# Redesigning a Nanobody Against KhpA, One Variant at a Time

The target is the bacterial RNA-binding protein KhpA, and the binder is a nanobody. Residues in both are numbered sequentially along the chains shown.

Target sequence: MEQLITTIAKAIVDHPDEVKVNREEKKGEIVYTLSVHQDDIGKVIGKQGRIAKAIRTVVYAAASGKSMRVTLKIND

Starting nanobody: EVQLVESGGGLVQPGGSLRLSCAASGRTSIIALMGWFRQAPGQEREFVALINVRSGTADYSDSAKGRFTISRDNAKNTVYLQMNSLKPEDTGVYFCAAIGRGSFAGVYWGQGTQVTVSS

Modelled complex:
Amino acid sequence: MEQLITTIAKAIVDHPDEVKVNREEKKGEIVYTLSVHQDDIGKVIGKQGRIAKAIRTVVYAAASGKSMRVTLKIND
Amino acid sequence: EVQLVESGGGLVQPGGSLRLSCAASGRTSIIALMGWFRQAPGQEREFVALINVRSGTADYSDSAKGRFTISRDNAKNTVYLQMNSLKPEDTGVYFCAAIGRGSFAGVYWGQGTQVTVSS
């Protein structure tokens, strides 16, 4: 999952070396936090949040069939 | 404003191979990634493979790793999924997906192509 989120973010941003994904497990939930270069925050969110929504759509589909709820946060 | 059309699905015996194609049209310059998802009857859609169209870096699900290969022909705006050592568990509808960036960002889906692995 971290690698998938990383692959997606690196394709979108201008500073792929600054892409970081943190995984945290809390009470039956897995939270992935995506961090990017300050100048790339807008690219990862996108106009009207469309990029953030697209990333979550793909991540949710990739987590399909797992027993735990998966959440993606963008650290801005 | 990206259209995706899958092809190459069919019926194969266990252990067989298939190559899926997904042709992109429209605003293809916005595409950052392309890949494949699949859905078996009564199941949720499952990640299979994804490729960065510029770098060629690929990522695979655990079930696909070692058996499937994603590739891209940039001149044709087409991605392929070479599926080897097919199992009945691989049966499902395979959807092409594209992730765009910039003003036309979003996830674009194809209509799907059926893959059936049965003796």

Nothing here was tested at the bench: the structures, and every verdict on binding, are a model's predictions.

## 1. G100D

G100 sits in CDR3 of the nanobody, where it made only light contact with the target's I51. The replacement put a negatively charged side chain in place of a residue that has none.

The change was predicted to be neutral, so the starting design remained the current lead. D100 still grazed I51 and gained nothing steady, while L33 in CDR1 lost its contact with the target's T7. An acid has little to offer a nonpolar isoleucine, which may be why the added side chain brought no benefit.

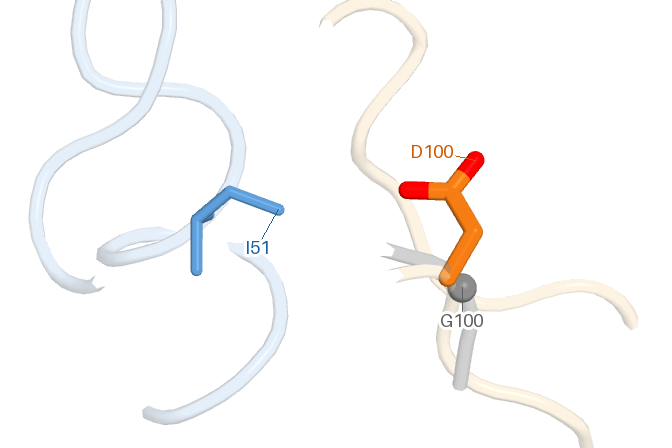
G100D in CDR3 beside the target's I51, with the old side chain in gray, the new one in orange and the target in blue. Throughout, dashed lines are the polar contacts of just the one model drawn; the description keeps to bonds found in a majority of the models.

## 2. D59E + I99R

This variant changed two loops. D59, in CDR2, hydrogen-bonded to the backbone of the target's L4 and also rested against that residue. I99, in CDR3, packed against V58 on a target helix. The first replacement kept the negative charge but lengthened the side chain; the second exchanged a greasy side chain for a long, positively charged one.

The pair was computed to be strongly unfavorable, and the lead did not change. The model could not place E59 or R99 with confidence, so there are no new contacts to interpret. Burying a charge against V58 is a plausible problem, but the two replacements were made together and the blame can't be divided.

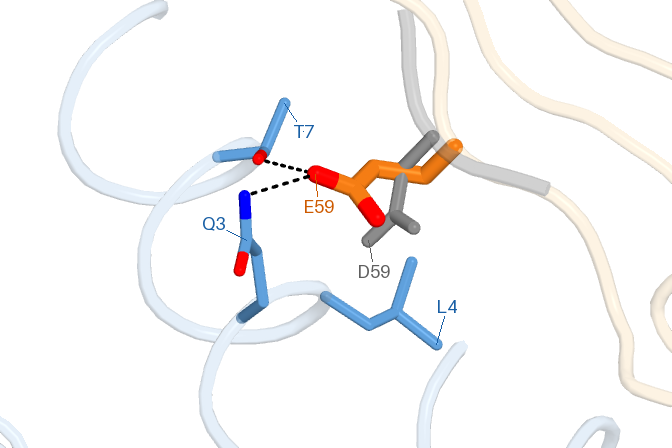
D59E in CDR2, with the target's Q3, L4 and T7.

## 3. A32F + G106L

A32, in CDR1, packed against the target's A11. G106, in CDR3, lightly touched I51 and A54. Both replacements added nonpolar bulk, one as an aromatic ring and the other as a branched chain.

The modelled interface deteriorated, and the starting design stayed in the lead. Neither F32 nor L106 had a trustworthy position in the model. Both original residues are small and lie against the target, so crowding is a reasonable suspicion, though this variant can't show which site suffered.

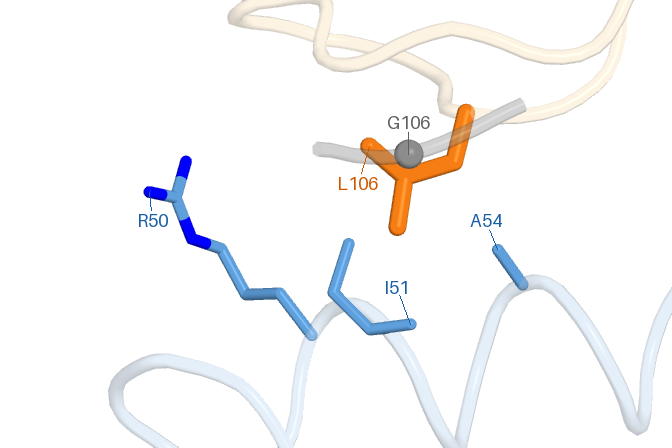
G106L in CDR3, facing the target's R50, I51 and A54.

## 4. L50V + F104P

L50, in CDR2, packed against the target's I8. F104, in CDR3, had only a light contact with R50. One replacement trimmed a nonpolar side chain slightly; the other exchanged an aromatic ring for a proline, which stiffens the backbone.

This variant ranked better and became the current lead, carrying V50 and P104 forward. V50 now packed against L4 instead of I8, and P104 had no lasting contact. Elsewhere in CDR3, I99 reached A54, and R101 both packed against I12 and hydrogen-bonded to its backbone. L33 lost T7. The gains around CDR3 may reflect a resettled loop, but neither replacement can be credited alone.

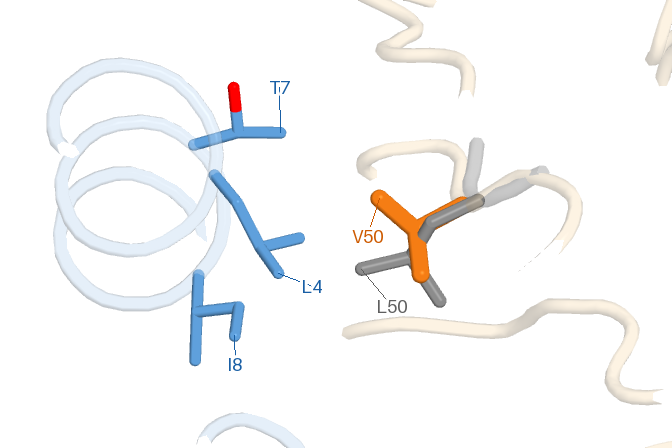
L50V in CDR2, with the target's L4, T7 and I8.

## 5. L33I

L33, in CDR1, packed against the target's I8 and A11. Isoleucine is just as nonpolar and of the same size, but branches closer to the backbone.

The replacement was predicted to be neutral, and the lead kept L33. I33 held I8 and A11 and added T7. The backbone of R45, in the framework, gained a hydrogen bond to S64, while R101 stopped packing against I12. Because the two side chains are so alike in size and greasiness, a similar ranking is unsurprising.

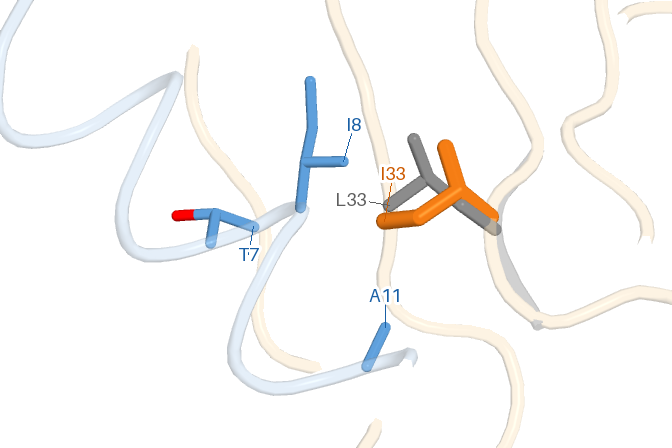
L33I in CDR1, against the target's T7, I8 and A11.

## 6. R54D

R54, in CDR2, hydrogen-bonded to the backbone of two target residues, A11 and V13. The replacement exchanged a long, positively charged side chain for a short, negatively charged one.

It was computed to be unfavorable, so R54 stayed. D54 found no lasting contact with the target, and R101 lost both its hydrogen bond to the backbone of I12 and its packing there. The reversed charge is a likely contributor, since the target's own acid, D14, lies nearby.

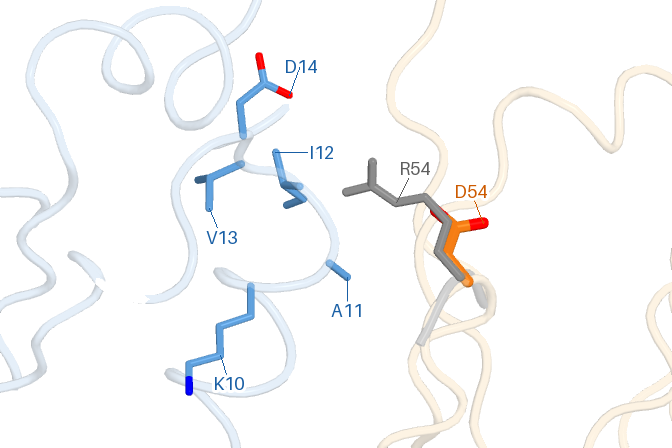
R54D in CDR2, near the target's K10, A11, I12, V13 and D14.

## 7. V53T

V53 is also in CDR2, but it had no lasting contact with the target. Threonine has nearly the same shape as valine, with a hydroxyl group in place of one methyl.

The variant ranked level with the lead, which was left unchanged. T53 made no lasting contact either. A small change in polarity at a position that doesn't engage the target would be expected to matter little.

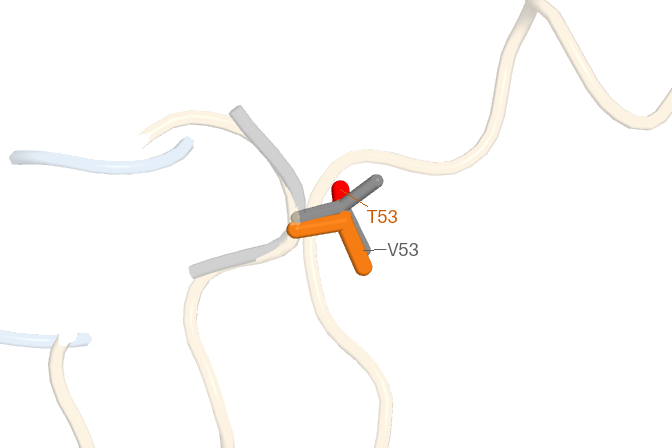
V53T in CDR2, where no target residue is close enough to be drawn.

## 8. N52I + R54V

Two neighbors in CDR2 changed together. N52 packed against the target's A11, and R54 hydrogen-bonded to the backbone of A11 and V13. Both polar side chains were replaced by nonpolar, branched ones.

The modelled interface deteriorated sharply, and the lead kept N52 and R54. Neither I52 nor V54 could be located reliably. Valine can't form the side-chain hydrogen bonds that arginine made, which may have contributed, but the share belonging to each replacement is unknown.

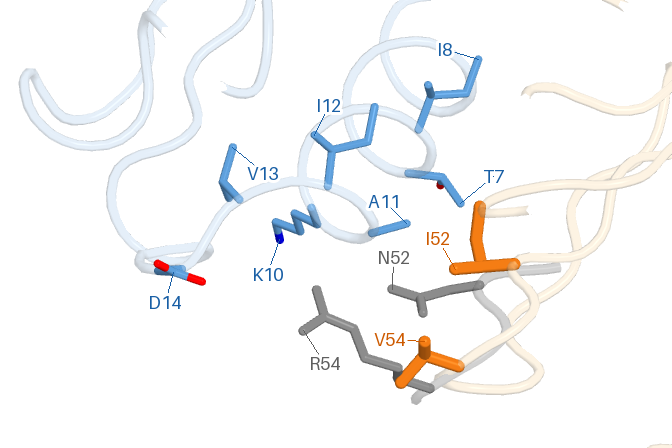
N52I and R54V in CDR2, with the target's T7, I8, K10, A11, I12, V13 and D14.

## 9. G106Y

In the current lead, G106 lay lightly against the target's R50, I51 and A54. The replacement tested a large aromatic side chain at this CDR3 position, with no other change.

It was predicted to be highly deleterious, and glycine was retained. The model gave no dependable position for Y106. Size is the simplest explanation: a residue with no side chain already sat against the target helix, probably leaving little room for a ring.

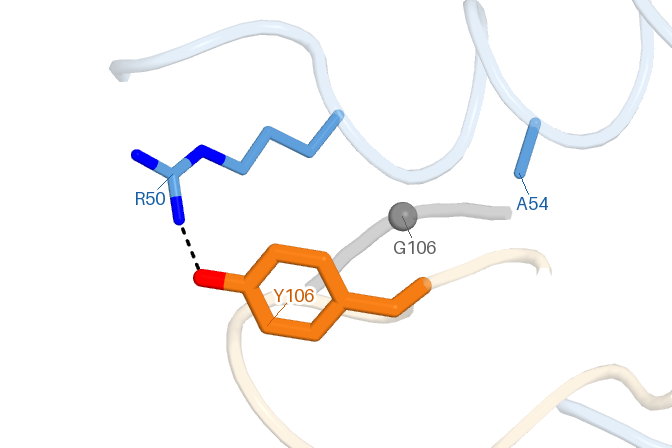
G106Y in CDR3, beside the target's R50 and A54.

## 10. R101Y

R101, in CDR3, was busy. It hydrogen-bonded to the backbone of I12, packed against that same residue and formed a salt bridge with the target's D14. Tyrosine gave up the charge but offered an aromatic ring and a hydroxyl group.

This variant was predicted to be neutral, so R101 stayed in the lead. Y101 packed against I12, K43 and I51 and hydrogen-bonded to the backbone of K43, while P104 now packed against R50. The new packing appears to have made up for the lost salt bridge, which suggests that the charge was not essential here.

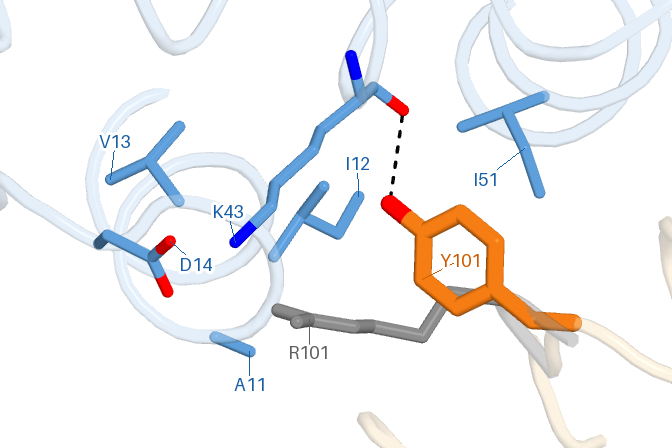
R101Y in CDR3, among the target's A11, I12, V13, D14, K43 and I51.

## 11. R101M

The same arginine was then replaced by methionine. At stake again were the hydrogen bond to the backbone of I12, the packing against I12 and the salt bridge with D14. Methionine is long and flexible like arginine, but uncharged and largely nonpolar.

The modelled interface improved, and M101 joined V50 and P104 in the current lead. M101 packed against I12 and I51. A nonpolar side chain plausibly suits those two isoleucines. The contacts don't explain why methionine outranked tyrosine, which touched both of them and more.

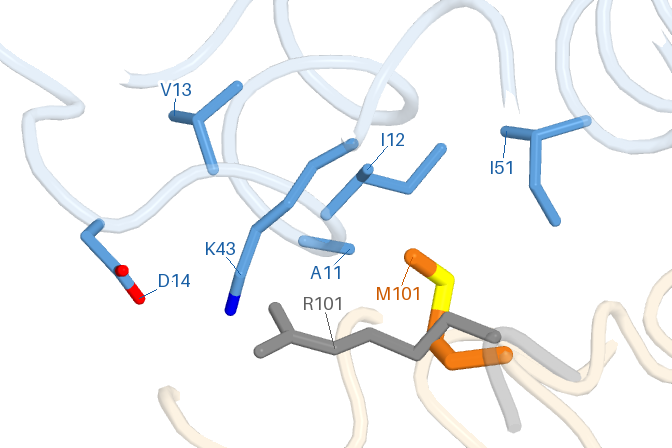
R101M in CDR3, among the target's A11, I12, V13, D14, K43 and I51.

## 12. R54K

With M101 in place, R54 in CDR2 had only light contact with the target's K10, A11 and V13. Lysine preserved the positive charge and much of the length.

The replacement ranked about level, and the lead kept arginine. K54 made no lasting contact. Unlike aspartate at this position, lysine does not reverse the charge, which may be why it was tolerated.

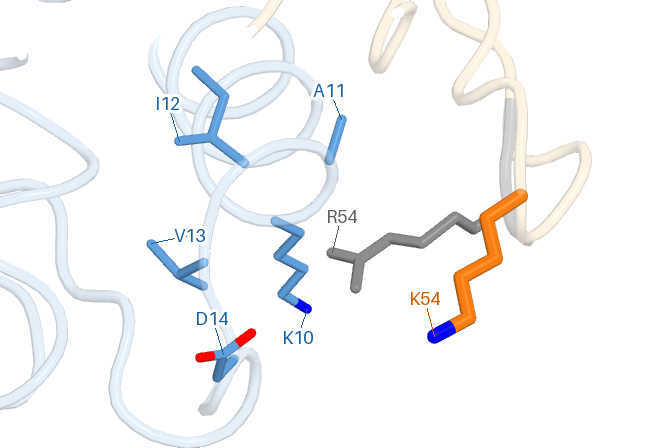
R54K in CDR2, near the target's K10, A11, I12, V13 and D14.

## 13. P104Q + A105G

These adjacent CDR3 residues differed in their roles. P104 lightly touched the target's R50, while A105 packed against I51. The replacements put a flexible polar side chain at the first position and removed the side chain at the second.

Together they were predicted to be neutral, and P104 and A105 stayed. Q104 still grazed R50, and G105 kept only light contact with R50 and I51. The backbone of S103 gained a hydrogen bond to R50. That gain may have offset the weakened packing at position 105, though opposing effects of the two replacements can't be ruled out.

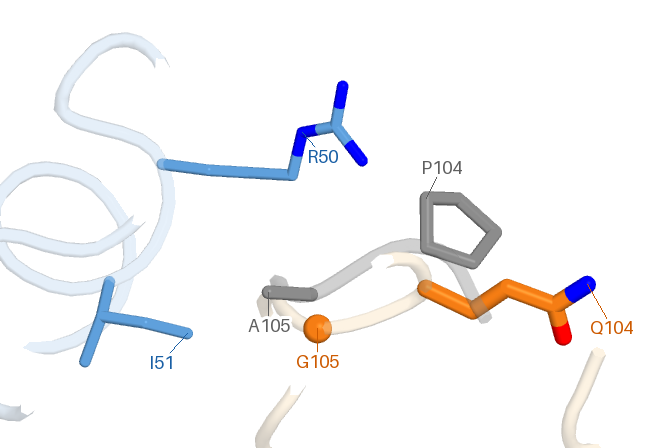
P104Q and A105G in CDR3, beside the target's R50 and I51.

## 14. V107M

V107, near the end of CDR3, packed against the target's A54 and T57. Methionine kept the position nonpolar while making the side chain longer and more flexible.

This variant ranked far better and became the current lead, now carrying V50, P104, M101 and M107. M107 packed against A54 and V58. F47, in the framework, extended its packing to V58 and A61, while I99 gave up V58. The longer nonpolar side chain probably suits this greasy stretch of target helix better than valine did.

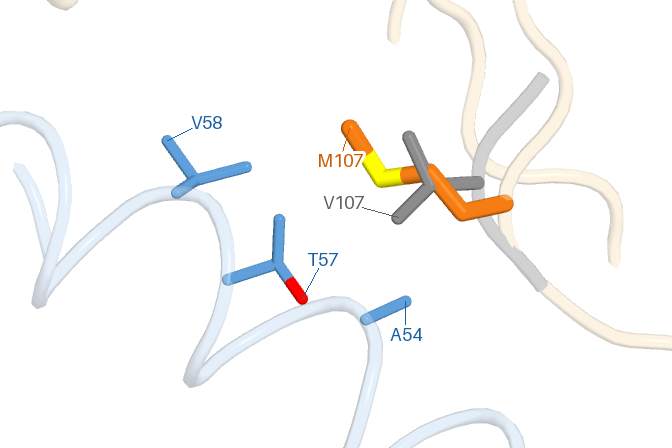
V107M in CDR3, with the target's A54, T57 and V58.

## 15. V50W

V50, brought into CDR2 earlier, made light contact with the target's L4, T7 and V58. Tryptophan offered a much larger aromatic surface.

The replacement was computed to be strongly unfavorable, so valine stayed. W50 did pack against I8 and V58, which means the contacts by themselves don't account for the drop. The cost of fitting so large a side chain into the interface is a likely explanation.

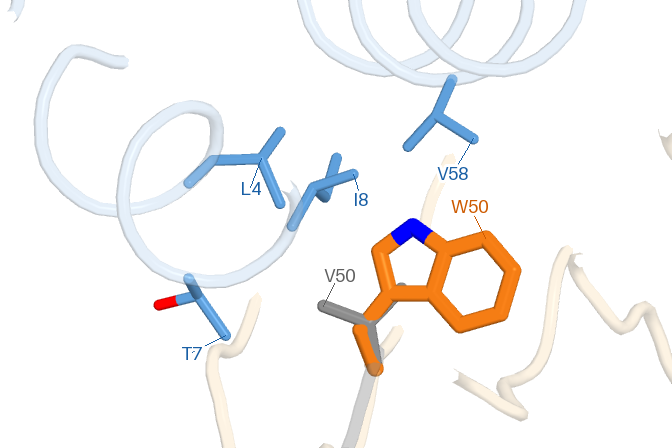
V50W in CDR2, with the target's L4, T7, I8 and V58.

## 16. L33T + G106R

L33, in CDR1, packed against the target's I8 and A11, and G106, in CDR3, lightly touched R50, I51 and A54. One replacement made a nonpolar position smaller and more polar; the other put a long, positively charged side chain where there had been none.

The modelled interface deteriorated badly, and both original residues were kept. T33 and R106 were each left without a reliable position. Arginine at 106 adds both bulk and a positive charge close to the target's R50, a plausible source of trouble, but the contribution of L33T remains unresolved.

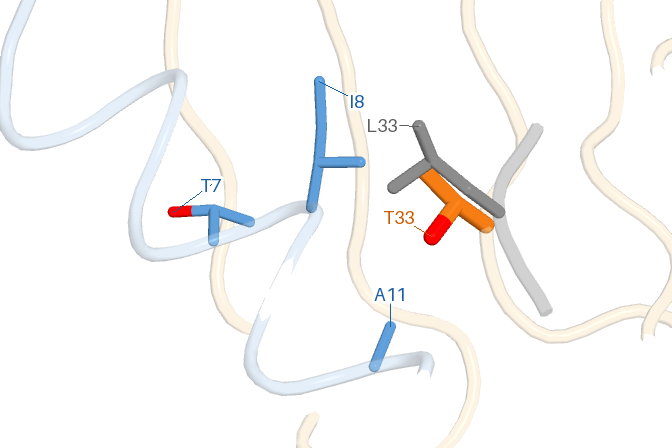
L33T in CDR1, against the target's T7, I8 and A11.

## 17. N52D + G106T

N52, in CDR2, packed against the target's A11. G106 again had its light contacts with R50, I51 and A54. Here asparagine became its negatively charged near-twin, and glycine took on a modest, branched side chain.

This pair was predicted to be highly deleterious, leaving the lead as it was. Neither D52 nor T106 was placed with confidence. Added bulk at 106 may again be part of the reason, but the new charge at 52 was never tested separately.

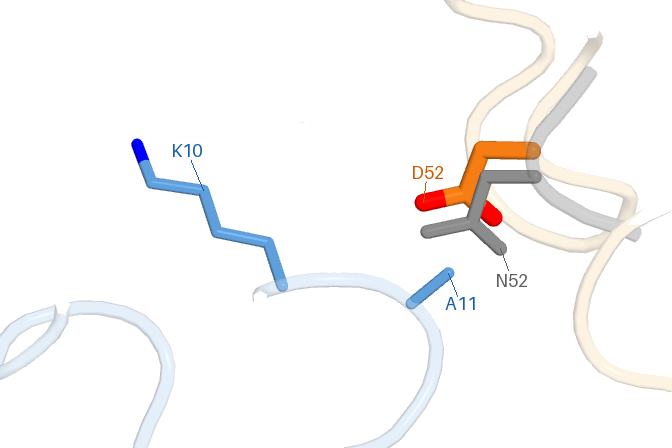
N52D in CDR2, near the target's K10 and A11.

## 18. I30S

I30 lies in CDR1 but had no lasting contact with the target. Serine is smaller and polar, a considerable change in character.

The variant was predicted to be neutral, and I30 was retained. S30 made no lasting contact either. As with V53, a position away from the target seems to tolerate a change of polarity.

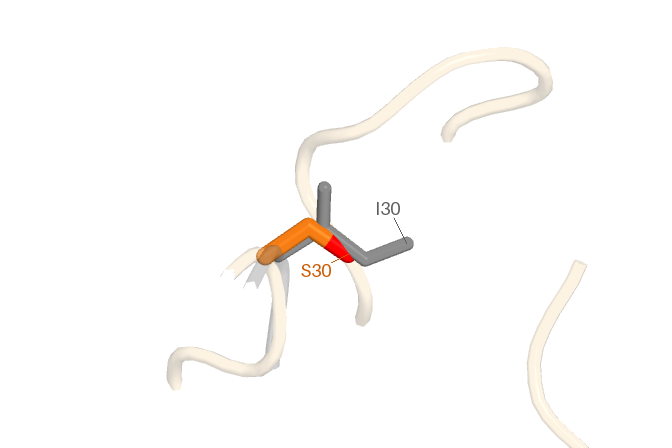
I30S in CDR1, where no target residue is close enough to be drawn.

## 19. A32Y

A32, in CDR1, packed against the target's A11. The replacement introduced a large aromatic ring with a hydroxyl group, this time with no second change.

It ranked far worse, and alanine stayed. Y32 still packed against A11, but M107, across in CDR3, lost its contact with V58. The bulk of the ring may have disturbed the surrounding fit, even though the local contact survived.

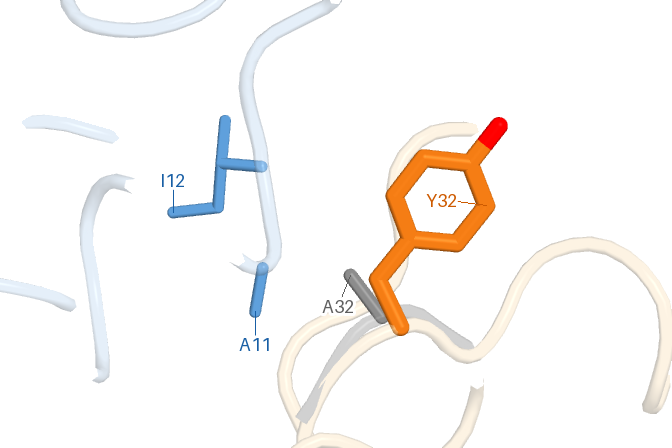
A32Y in CDR1, with the target's A11 and I12.

## The final design

The best design overall was the lead established by V107M. It differs from the start by L50V + F104P + R101M + V107M, and it was predicted to be far better than the starting nanobody, with a confidently modelled interface.

Final nanobody: EVQLVESGGGLVQPGGSLRLSCAASGRTSIIALMGWFRQAPGQEREFVAVINVRSGTADYSDSAKGRFTISRDNAKNTVYLQMNSLKPEDTGVYFCAAIGMGSPAGMYWGQGTQVTVSS

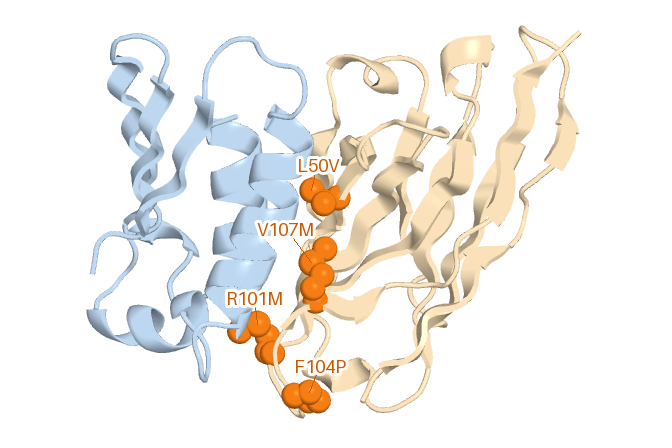
The whole final complex, with the target in pale blue, the nanobody in pale orange and the side chains that differ from the start as orange spheres.

## What this target wants from a binder

The predictions favor a largely nonpolar binder surface against KhpA's helices. In CDR3, position 101 favors methionine against I12, K43 and I51; tyrosine merely matched arginine there. Position 107 favors methionine over valine, against A54 and V58. I99 packs against A54, and F37 and F47 cover the stretch around V58 and A61, with F47 also reaching L4 and A62.

Close contact also calls for small residues. A32 should stay small, since tyrosine alone was predicted to be highly deleterious. G106 is best left as glycine: tyrosine alone was strongly unfavorable, and leucine, arginine and threonine all appeared in variants that ranked worse, though always with a partner. At position 50, valine belongs to a favorable pair, while tryptophan was a poor choice. Position 33 accepts leucine or isoleucine; threonine is doubtful, having been tried only alongside G106R.

A few polar contacts complete the interface. D59 hydrogen-bonds to the backbone of L4, E44 hydrogen-bonds to S64, and R54 hydrogen-bonds to the backbone of A11. At 54, a positive charge looks safer than a negative one. N52 packs against A11 and is best kept, although its replacements were never tested alone.

What to avoid, then, is bulk at 32, 50 and 106, and a negative charge at 54. Positions 30 and 53, which don't engage the target, have room for change but offered no predicted gain.